# Editing a minibinder against a Rubrobacter phosphatase domain

The target is a phosphotyrosine protein phosphatase I domain-containing protein from Rubrobacter: MLFVCRANVCRSPMAEWMFNALAGEVGEGFQAQSAGVAAREGFDMAPRTRDVLHELGYPAGEHRSRSVSGEAFREADVVLTMSRRQSAALAERFGEERKVSTLAEFAGDFAEPDIADPYGMTIFHYRTAARRIDRCVRRVLERLSEGDYPRGD

The starting binder has 87 residues: QSPKARAMAQFEYEQRYYLMRVYKLAKEQGADKNSPLYQRLRRAIRNPMKDDKEYDAFVAELEAEYGVDPFDDFDDDFDDDDLDDDD

Folding the sequences together gives this model.
């Protein structure tokens, strides 16, 4: 599983750390990584990203921002973005559009497919994004635990 | 460099990134460049705030006055040179 946002310091690290913690609780081999469509390399997650992960009771360990590589994209079974525009950009760049979807849509929210970018904004914006990602990630894990596959053919 | 110093530097970078987006939006709207809020914005870009509560209050004022698109995905900001407000 690969979570993707723009810079890989806010939304996609939230999703990665939440997913891995929740998947570890159910004792299954589901694992996630994260990347950005336009990330600067080697930065930690935003300080407020770490704060809101901790507020929600998740661990937040070492993180280094990275751009989506061809290798990471190919190795991922499912790629979940924070917006439809990011999904379209990855599909155009790598051509495997069927494994790419927004996190929200994969979680069943087709009415609001995009998750707002909190980057550089208030703690309230970070909390809003984190709560929404938390809800979506829990739905994704439920789907996977029920044997649901990425949208196919 | 200590973890706290690195975190502060990253916070200051994130402020400048966001405040430059607001500055661009305010200019496009024809904002009054003599207004106290517009002048505070220009100063904050050059000299990021260190206090989180002060910064969050400032962001709220900016949103009320100029509005902000909370979605950045259309933003092709690698062409904007972000910290240059040299007019």
């Amino acid at each position: 599983m690969l979570f993707v946002c723009r810079a890989n310091v806010c939304r996609s690290p939230m999703a990665e750390w939440m997913f891995n913690a929740l998947a570890g609780e159910v004792g299954e081999g589901f694992q996630a990584q994260s990347a950005g469509v336009a990330a600067r390399e080697g930065f930690d997650m935003a300080p407020r990203t770490r704060d809101v992960l901790h507020e929600l009771g998740y661990p937040a360990g070492e993180h280094r921002s990275r751009s989506v590589s061809g290798e990471a994209f190919r190795e991922a079974d499912v790629v979940l973005t924070m917006s439809r525009r990011q999904s379209a950009a990855l599909a155009e760049r790598f051509g495997e559009e069927r494994k790419v979807s927004t996190l929200a849509e994969f979680a069943g929210d087709f009415a609001e497919p995009d998750i707002a970018d909190p980057y550089g904004m208030t703690i309230f914006h970070y909390r809003t994004a984190a709560r929404r990602i938390d809800r979506c990630v829990r739905r994704v894990l439920e789907r996977l635990s029920e044997g649901d596959y990425p949208r196919g053919d | 460099q200590s973890p706290k110093a690195r975190a502060m530097a990253q916070f200051e970078y994130e402020q400048r990134y966001y405040l430059m987006r607001v500055y661009k939006l305010a200019k496009e709207q024809g904002a009054d460049k003599n207004s106290p809020l517009y002048q505070r914005l220009r100063r904050a870009i050059r000299n990021p705030m260190k206090d989180d509560k002060e910064y969050d209050a400032f962001v709220a004022e900016l949103e009320a006055e100029y509005g902000v698109d909370p979605f950045d995905d259309f933003d092709d900001d690698f062409d904007d040179d972000d910290l240059d407000d040299d007019d």

The site on the target takes in loops around R6, R40 to A46 and D114 to T122, plus helical residues such as R48, R85 and Q86. It offers arginines, exposed backbone and the greasy side chains of Y119 and M121. The binder meets it with helix 1, helix 3 and an acidic tail.

All structures and binding outcomes here are computational predictions, not measured results. Each round edits the best design so far, called the parent sequence.

## Round 1: E14R, V68I and F74M

How do these edits compare with the parent sequence? They probably underperform it by a wide margin. In the parent, E14 on helix 1 rests against target A46 and Y119, while loop residues V68 and F74 graze target M121 and lean on target R85, respectively. The variant has no reliable placement. Reversing the charge at 14 is the most drastic change, but the blame can't be assigned yet.

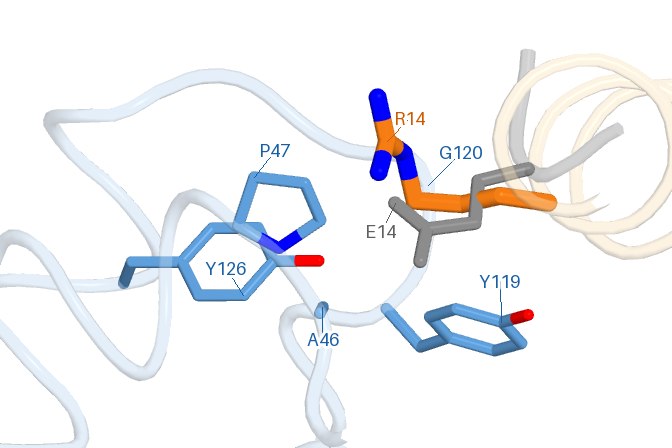
E14R near target A46, Y119 and Y126, with the old side chain gray, the new one orange and target residues blue. These views use one predicted model apiece and draw its polar contacts as dashes; some don't hold up in repeat predictions, and the text doesn't count them.

## Round 2: E14K

What is the net effect of E14K alone? A large predicted loss in binding. The model can no longer settle the binder on the target. E14 has no salt bridge to lose, so perhaps its niche beside target A46 and Y119 simply suits a long, positive side chain poorly.

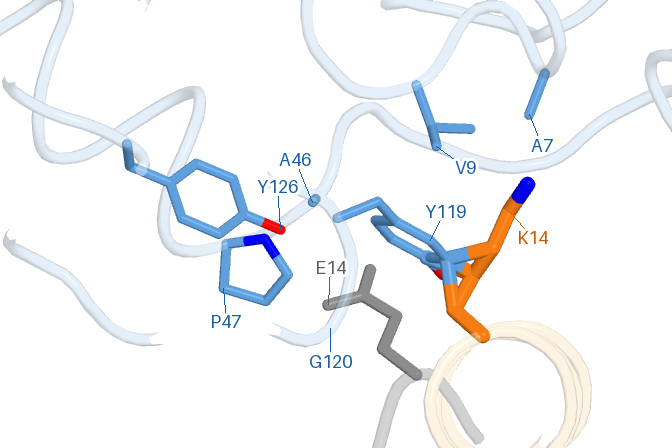
E14K among target V9, A46, Y119 and Y126.

## Round 3: K24F and D73E

Does this pair improve binding? Yes, the model predicts so. Position 24, on helix 1, has no lasting target contact either way. In the tail, E73 retains the aspartate's hydrogen bonds to target S83 and Q86 and its contact with R85, while binder P70 newly touches target A116. Such similar contacts hardly explain the gain. Both edits join the parent sequence.

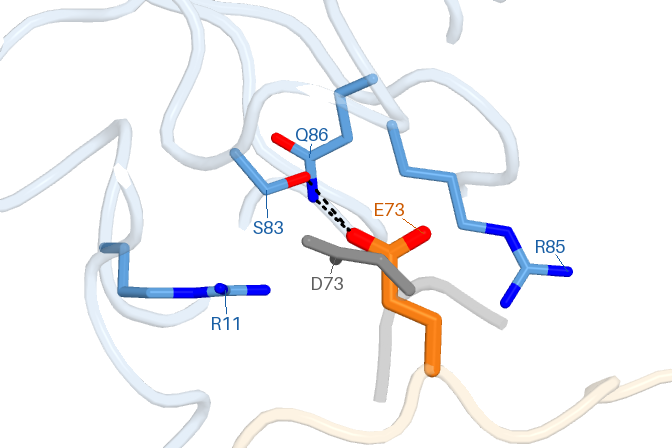
D73E beside target S83, R85 and Q86.

## Round 4: D56P and V59I

If we introduce these helix 3 edits, should the binder improve? No, expect a steep decline. Binder D56 forms a salt bridge with target R48 and a hydrogen bond to the I123 backbone, and both D56 and V59 lie against target T122. The variant cannot be docked with confidence. Proline removes the acid and may distort the helix, though the bulkier isoleucine could contribute.

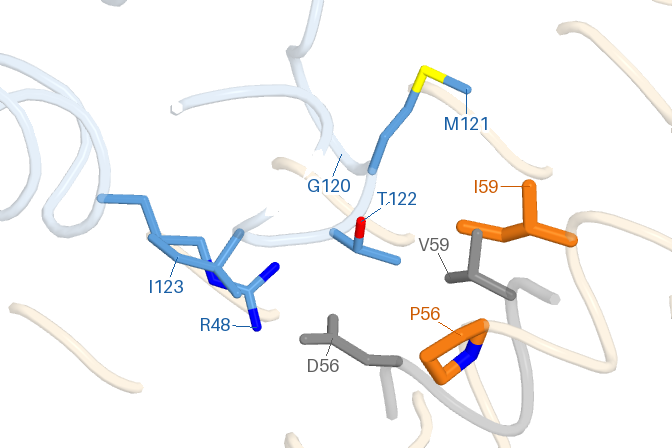
D56P and V59I with target R48, T122 and I123.

## Round 5: Y18E

Does the Y18E variant lose affinity? Yes, the predicted loss is large. The tyrosine ring on helix 1 covers target G120 and M121, and with glutamate no dependable complex emerges. A charged group is presumably a poor partner for this flat, greasy patch.

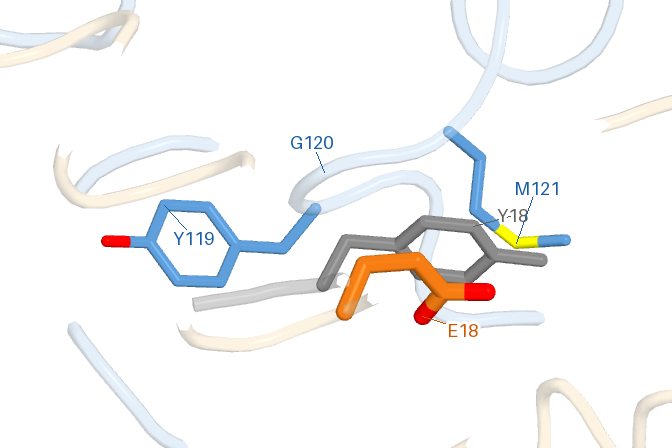
Y18E next to target Y119, G120 and M121.

## Round 6: Y18F, N34D and D76E

Any binding penalty from these edits? None; the model predicts a bonus. Binder F18 covers target G120 and M121 as tyrosine did, suggesting that the ring matters and the hydroxyl is dispensable. Loop position 34 stays out of the interface, and E76 gives up the salt bridge that D76 made with target R6. The contacts don't reveal which edit helps. All three are carried forward.

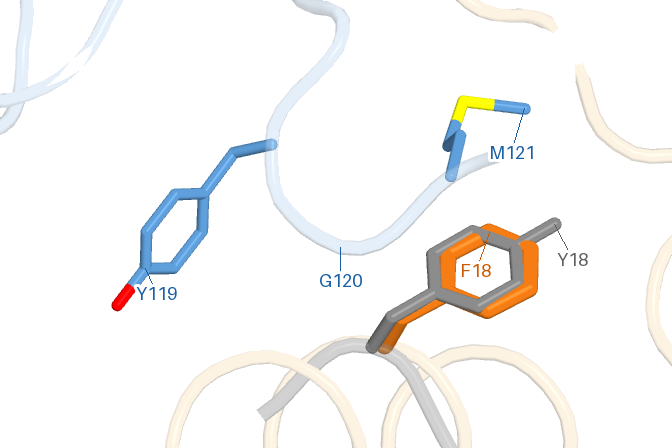
Y18F next to target Y119, G120 and M121.

## Round 7: F11T, E14K and D75E

How does this trio fare against the parent sequence? It probably falls far short. Binder F11, on helix 1, only brushes target R48, and tail residue D75 has no regular partner. The variant finds no trustworthy position, as with E14K alone, so displacing the glutamate beside target A46 and Y119 may be explanation enough.

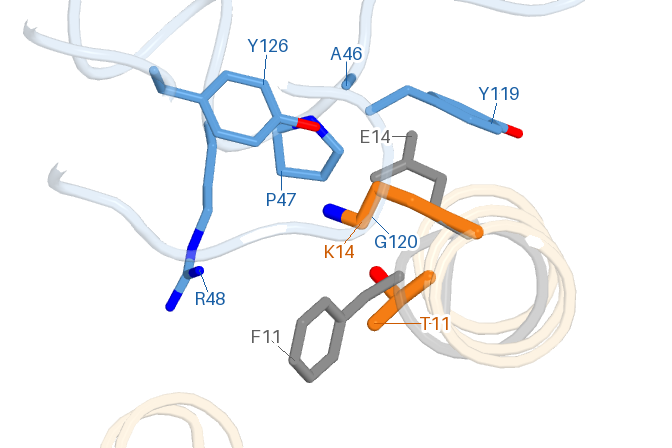
E14K and F11T near target A46, R48 and Y119.

## Round 8: D56H and E73K

What do these edits do to binding overall? The prediction is a net loss. Binder H56 still touches target T122 but loses the R48 salt bridge and I123 hydrogen bond. Binder K73 stays against target R85, a like charge, without the hydrogen bonds to S83, R85 and Q86. The binder shifts, and its Q10 lets go of the target's D44 and M45 backbone. Removing either acid could be responsible.

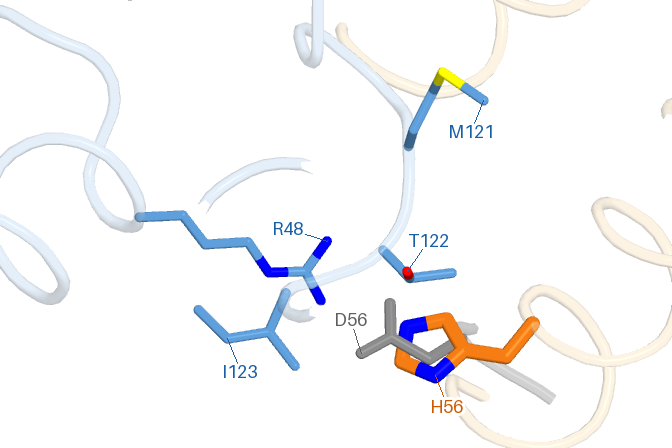
D56H with target R48, T122 and I123.

## Round 9: E14D, Y55L and E73H

Do these edits strengthen binding? No, they are predicted to make it much worse, leaving the binder's placement uncertain. Aspartate keeps the charge at 14 but has less reach toward target A46 and Y119. Leucine cannot supply the hydrogen bond from Y55, on helix 3, to the target's G120 backbone. Histidine removes the acid facing target S83 and Q86. Any of these might matter.

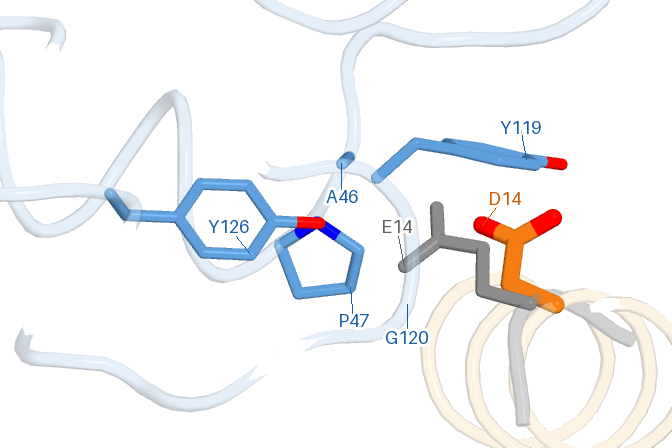
E14D, laid onto the parent's pose, near target A46, Y119 and Y126.

## Round 10: D56E

Should we expect an improvement from D56E? No, expect a decline. The longer acid touches target T122 and F124, but loses both the R48 salt bridge and the I123 backbone hydrogen bond. Charge alone seems insufficient: aspartate apparently holds its carboxylate at just the distance those partners need.

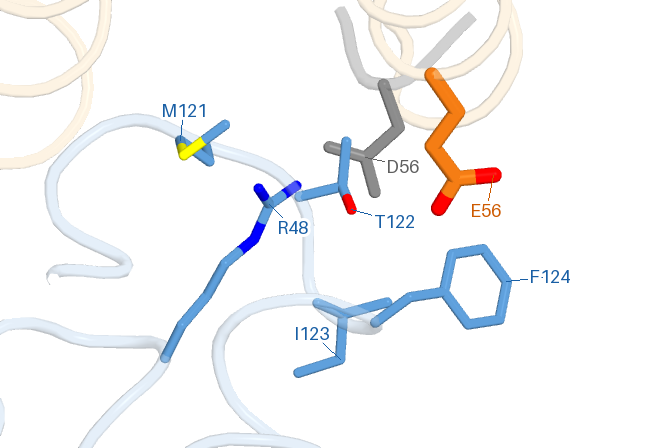
D56E with target R48, T122, I123 and F124.

## Round 11: Y17N

Does Y17N cost affinity? No, it gains predicted affinity. On helix 1, Y17 lies against target R6 and Y119 and hydrogen-bonds to R6. Asparagine directs its hydrogen bond to Y119 instead. Meanwhile, binder Q10 and Y13 reach target F43, and the backbone of binder F74 bonds to target R6. The smaller side chain may let its neighbors settle more snugly. N17 enters the parent sequence.

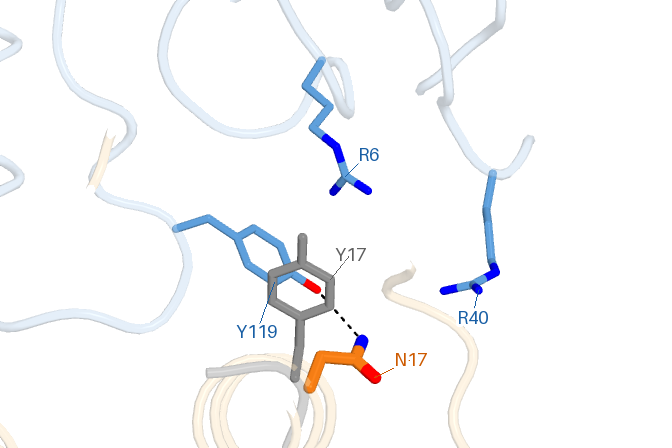
Y17N among target R6, R40 and Y119.

## Round 12: Y13R and E54A

Is there a binding penalty here? Yes, a penalty is predicted. Binder Y13, on helix 1, hydrogen-bonds to target R40 and rests on F43. Arginine keeps the F43 contact but replaces that bond with a close meeting of positive charges. Position 54, on helix 3, has no lasting target contact, so repulsion is the likelier cause, though it isn't isolated.

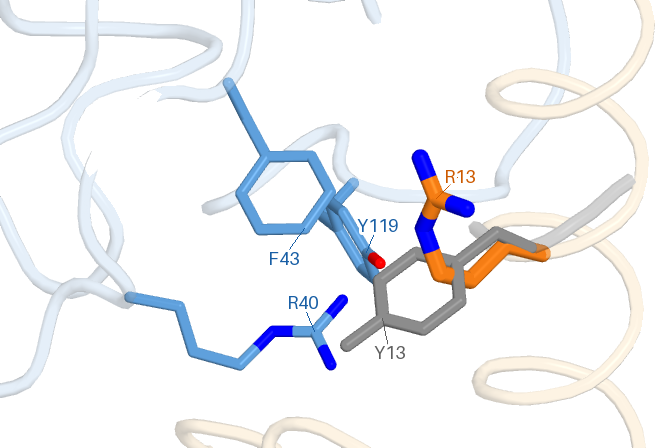
Y13R facing target R40 and F43.

## Round 13: A7K, E14Q and P70E

How does this variant measure up to the parent sequence? It probably performs far worse. On helix 1, K7 keeps alanine's contact with target P47. Binder Q14 stays on target Y119 and bonds to Y126, but leaves A46. In the tail, E70 barely reaches target A116 and loses proline's backbone hydrogen bond with D117. Binder N17 also loses its bond to target Y119. The damage is too scattered to pin on one edit.

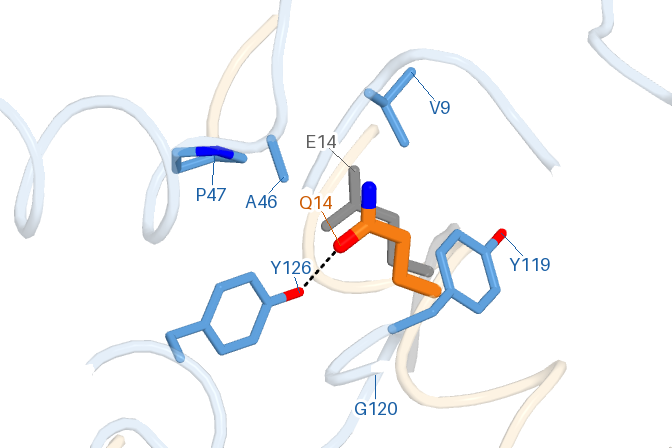
E14Q near target A46, Y119 and Y126.

## Round 14: R6K and Y13R

What is the net result of this pairing? A large loss in modelled binding. Binder position 6, on helix 1, holds no target contact as arginine or lysine. Binder R13 again crowds target R40 with positive charge, and now also leaves F43. Further off, binder D56 loses its bond to target I123. Repulsion fits both Y13R rounds, but the contacts don't make clear why this one fares worse.

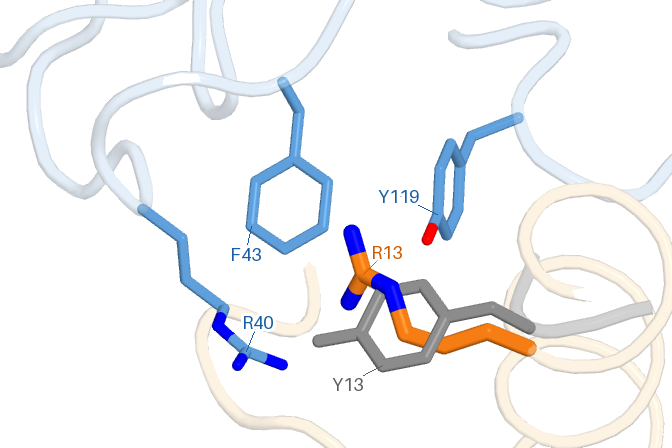
Y13R with target R40, F43 and Y119.

## Round 15: N17Y and E76D

Does restoring these starting residues improve binding? No, predicted binding gets much worse. Binder Y17 regains its hydrogen bond to target R6, and D76 restores a salt bridge to that same arginine, which E76 only skims. However, the hydrogen bond to target Y119 goes, as do the contacts of binder Q10 and Y13 with target F43. This echoes round 11 and suggests the F43 arrangement is worth more, although E76D may share the blame.

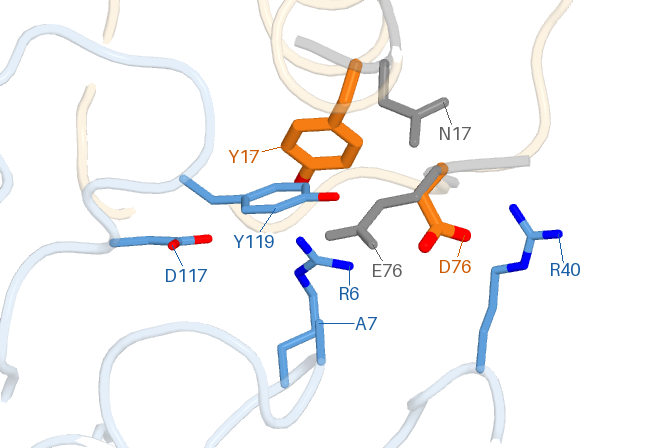
N17Y and E76D around target R6, R40 and Y119.

## Round 16: E14K, R21Q and E76Q

Would we expect these edits to help? No, expect a sharp decline. Binder R21, on helix 1, and E76 make only glancing contact with target D117 and R6, respectively. As in every E14K variant, the model finds no convincing complex, so the lysine beside target A46 and Y119 is the main suspect.

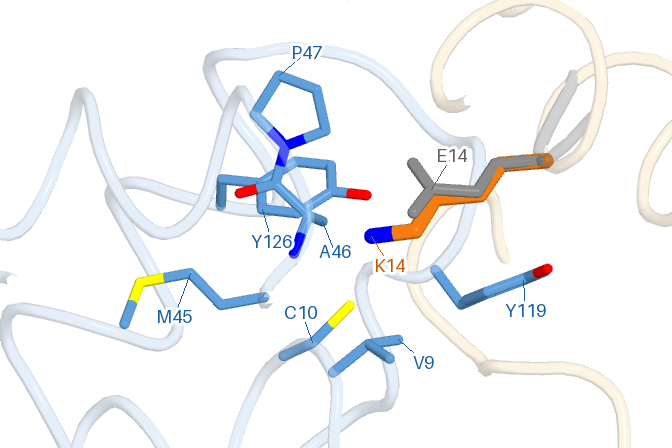
E14K, laid onto the parent's pose, near target M45, A46 and Y119.

## Round 17: Q10M

Is affinity lost with Q10M? Yes, according to the prediction. Glutamine on helix 1 touches target F43 and P47 and hydrogen-bonds to the backbone of D44 and M45. Methionine lies against D44 and P47 but cannot make those bonds. Binder Y13 also leaves target F43, and N17 leaves target Y119. The amide appears to anchor this stretch of helix.

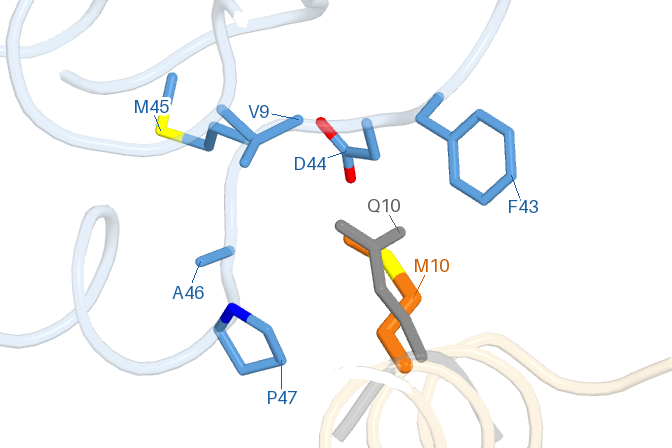
Q10M beside target F43, D44, M45 and P47.

## The final design

The best design comes from round 11. It carries Y17N, Y18F, K24F, N34D, D73E and D76E, has a confidently modelled interface, and is predicted to bind far better than the start.

Its sequence is: QSPKARAMAQFEYEQRNFLMRVYFLAKEQGADKDSPLYQRLRRAIRNPMKDDKEYDAFVAELEAEYGVDPFDEFDEDFDDDDLDDDD

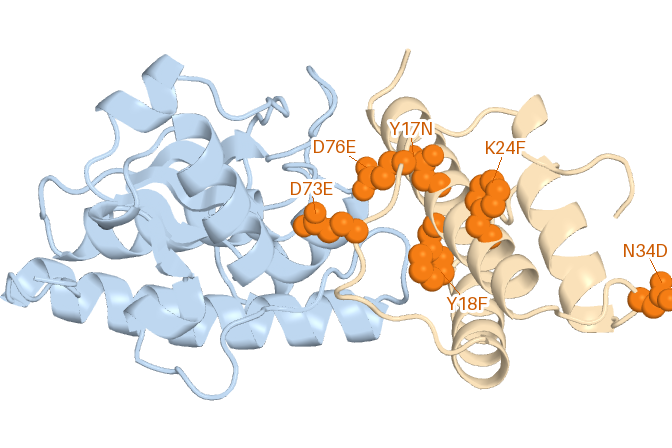
The final complex, with the target pale blue, the binder pale orange and side chains that differ from the start as orange spheres.

## What this target wants

On binder helix 1, the predictions favor a glutamine at 10 for the target's D44 and M45 backbone, a tyrosine at 13 for target R40 and F43, and a small amide at 17 for target Y119. Position 18 wants an aromatic ring over target G120 and M121. Position 14 is best left as glutamate: every variant that changed it did far worse, though only lysine was tried alone.

On helix 3, they favor aspartate specifically at 56, pairing with target R48 and the I123 backbone. Binder Y55 and V59 meet target G120 and T122 alongside it. In the tail, binder P70 and F71 follow the target's D114 to D117 loop, E73 bonds to target Q86, and D77 pairs with target R40. These supporting positions were never changed on their own, so their needs are less certain.

The predictions argue against positive charge at binder positions 13 and 14, and possibly 73, against an acid at 18, and against trading a well-placed hydrogen bond at 10 or 56 for side-chain contact alone.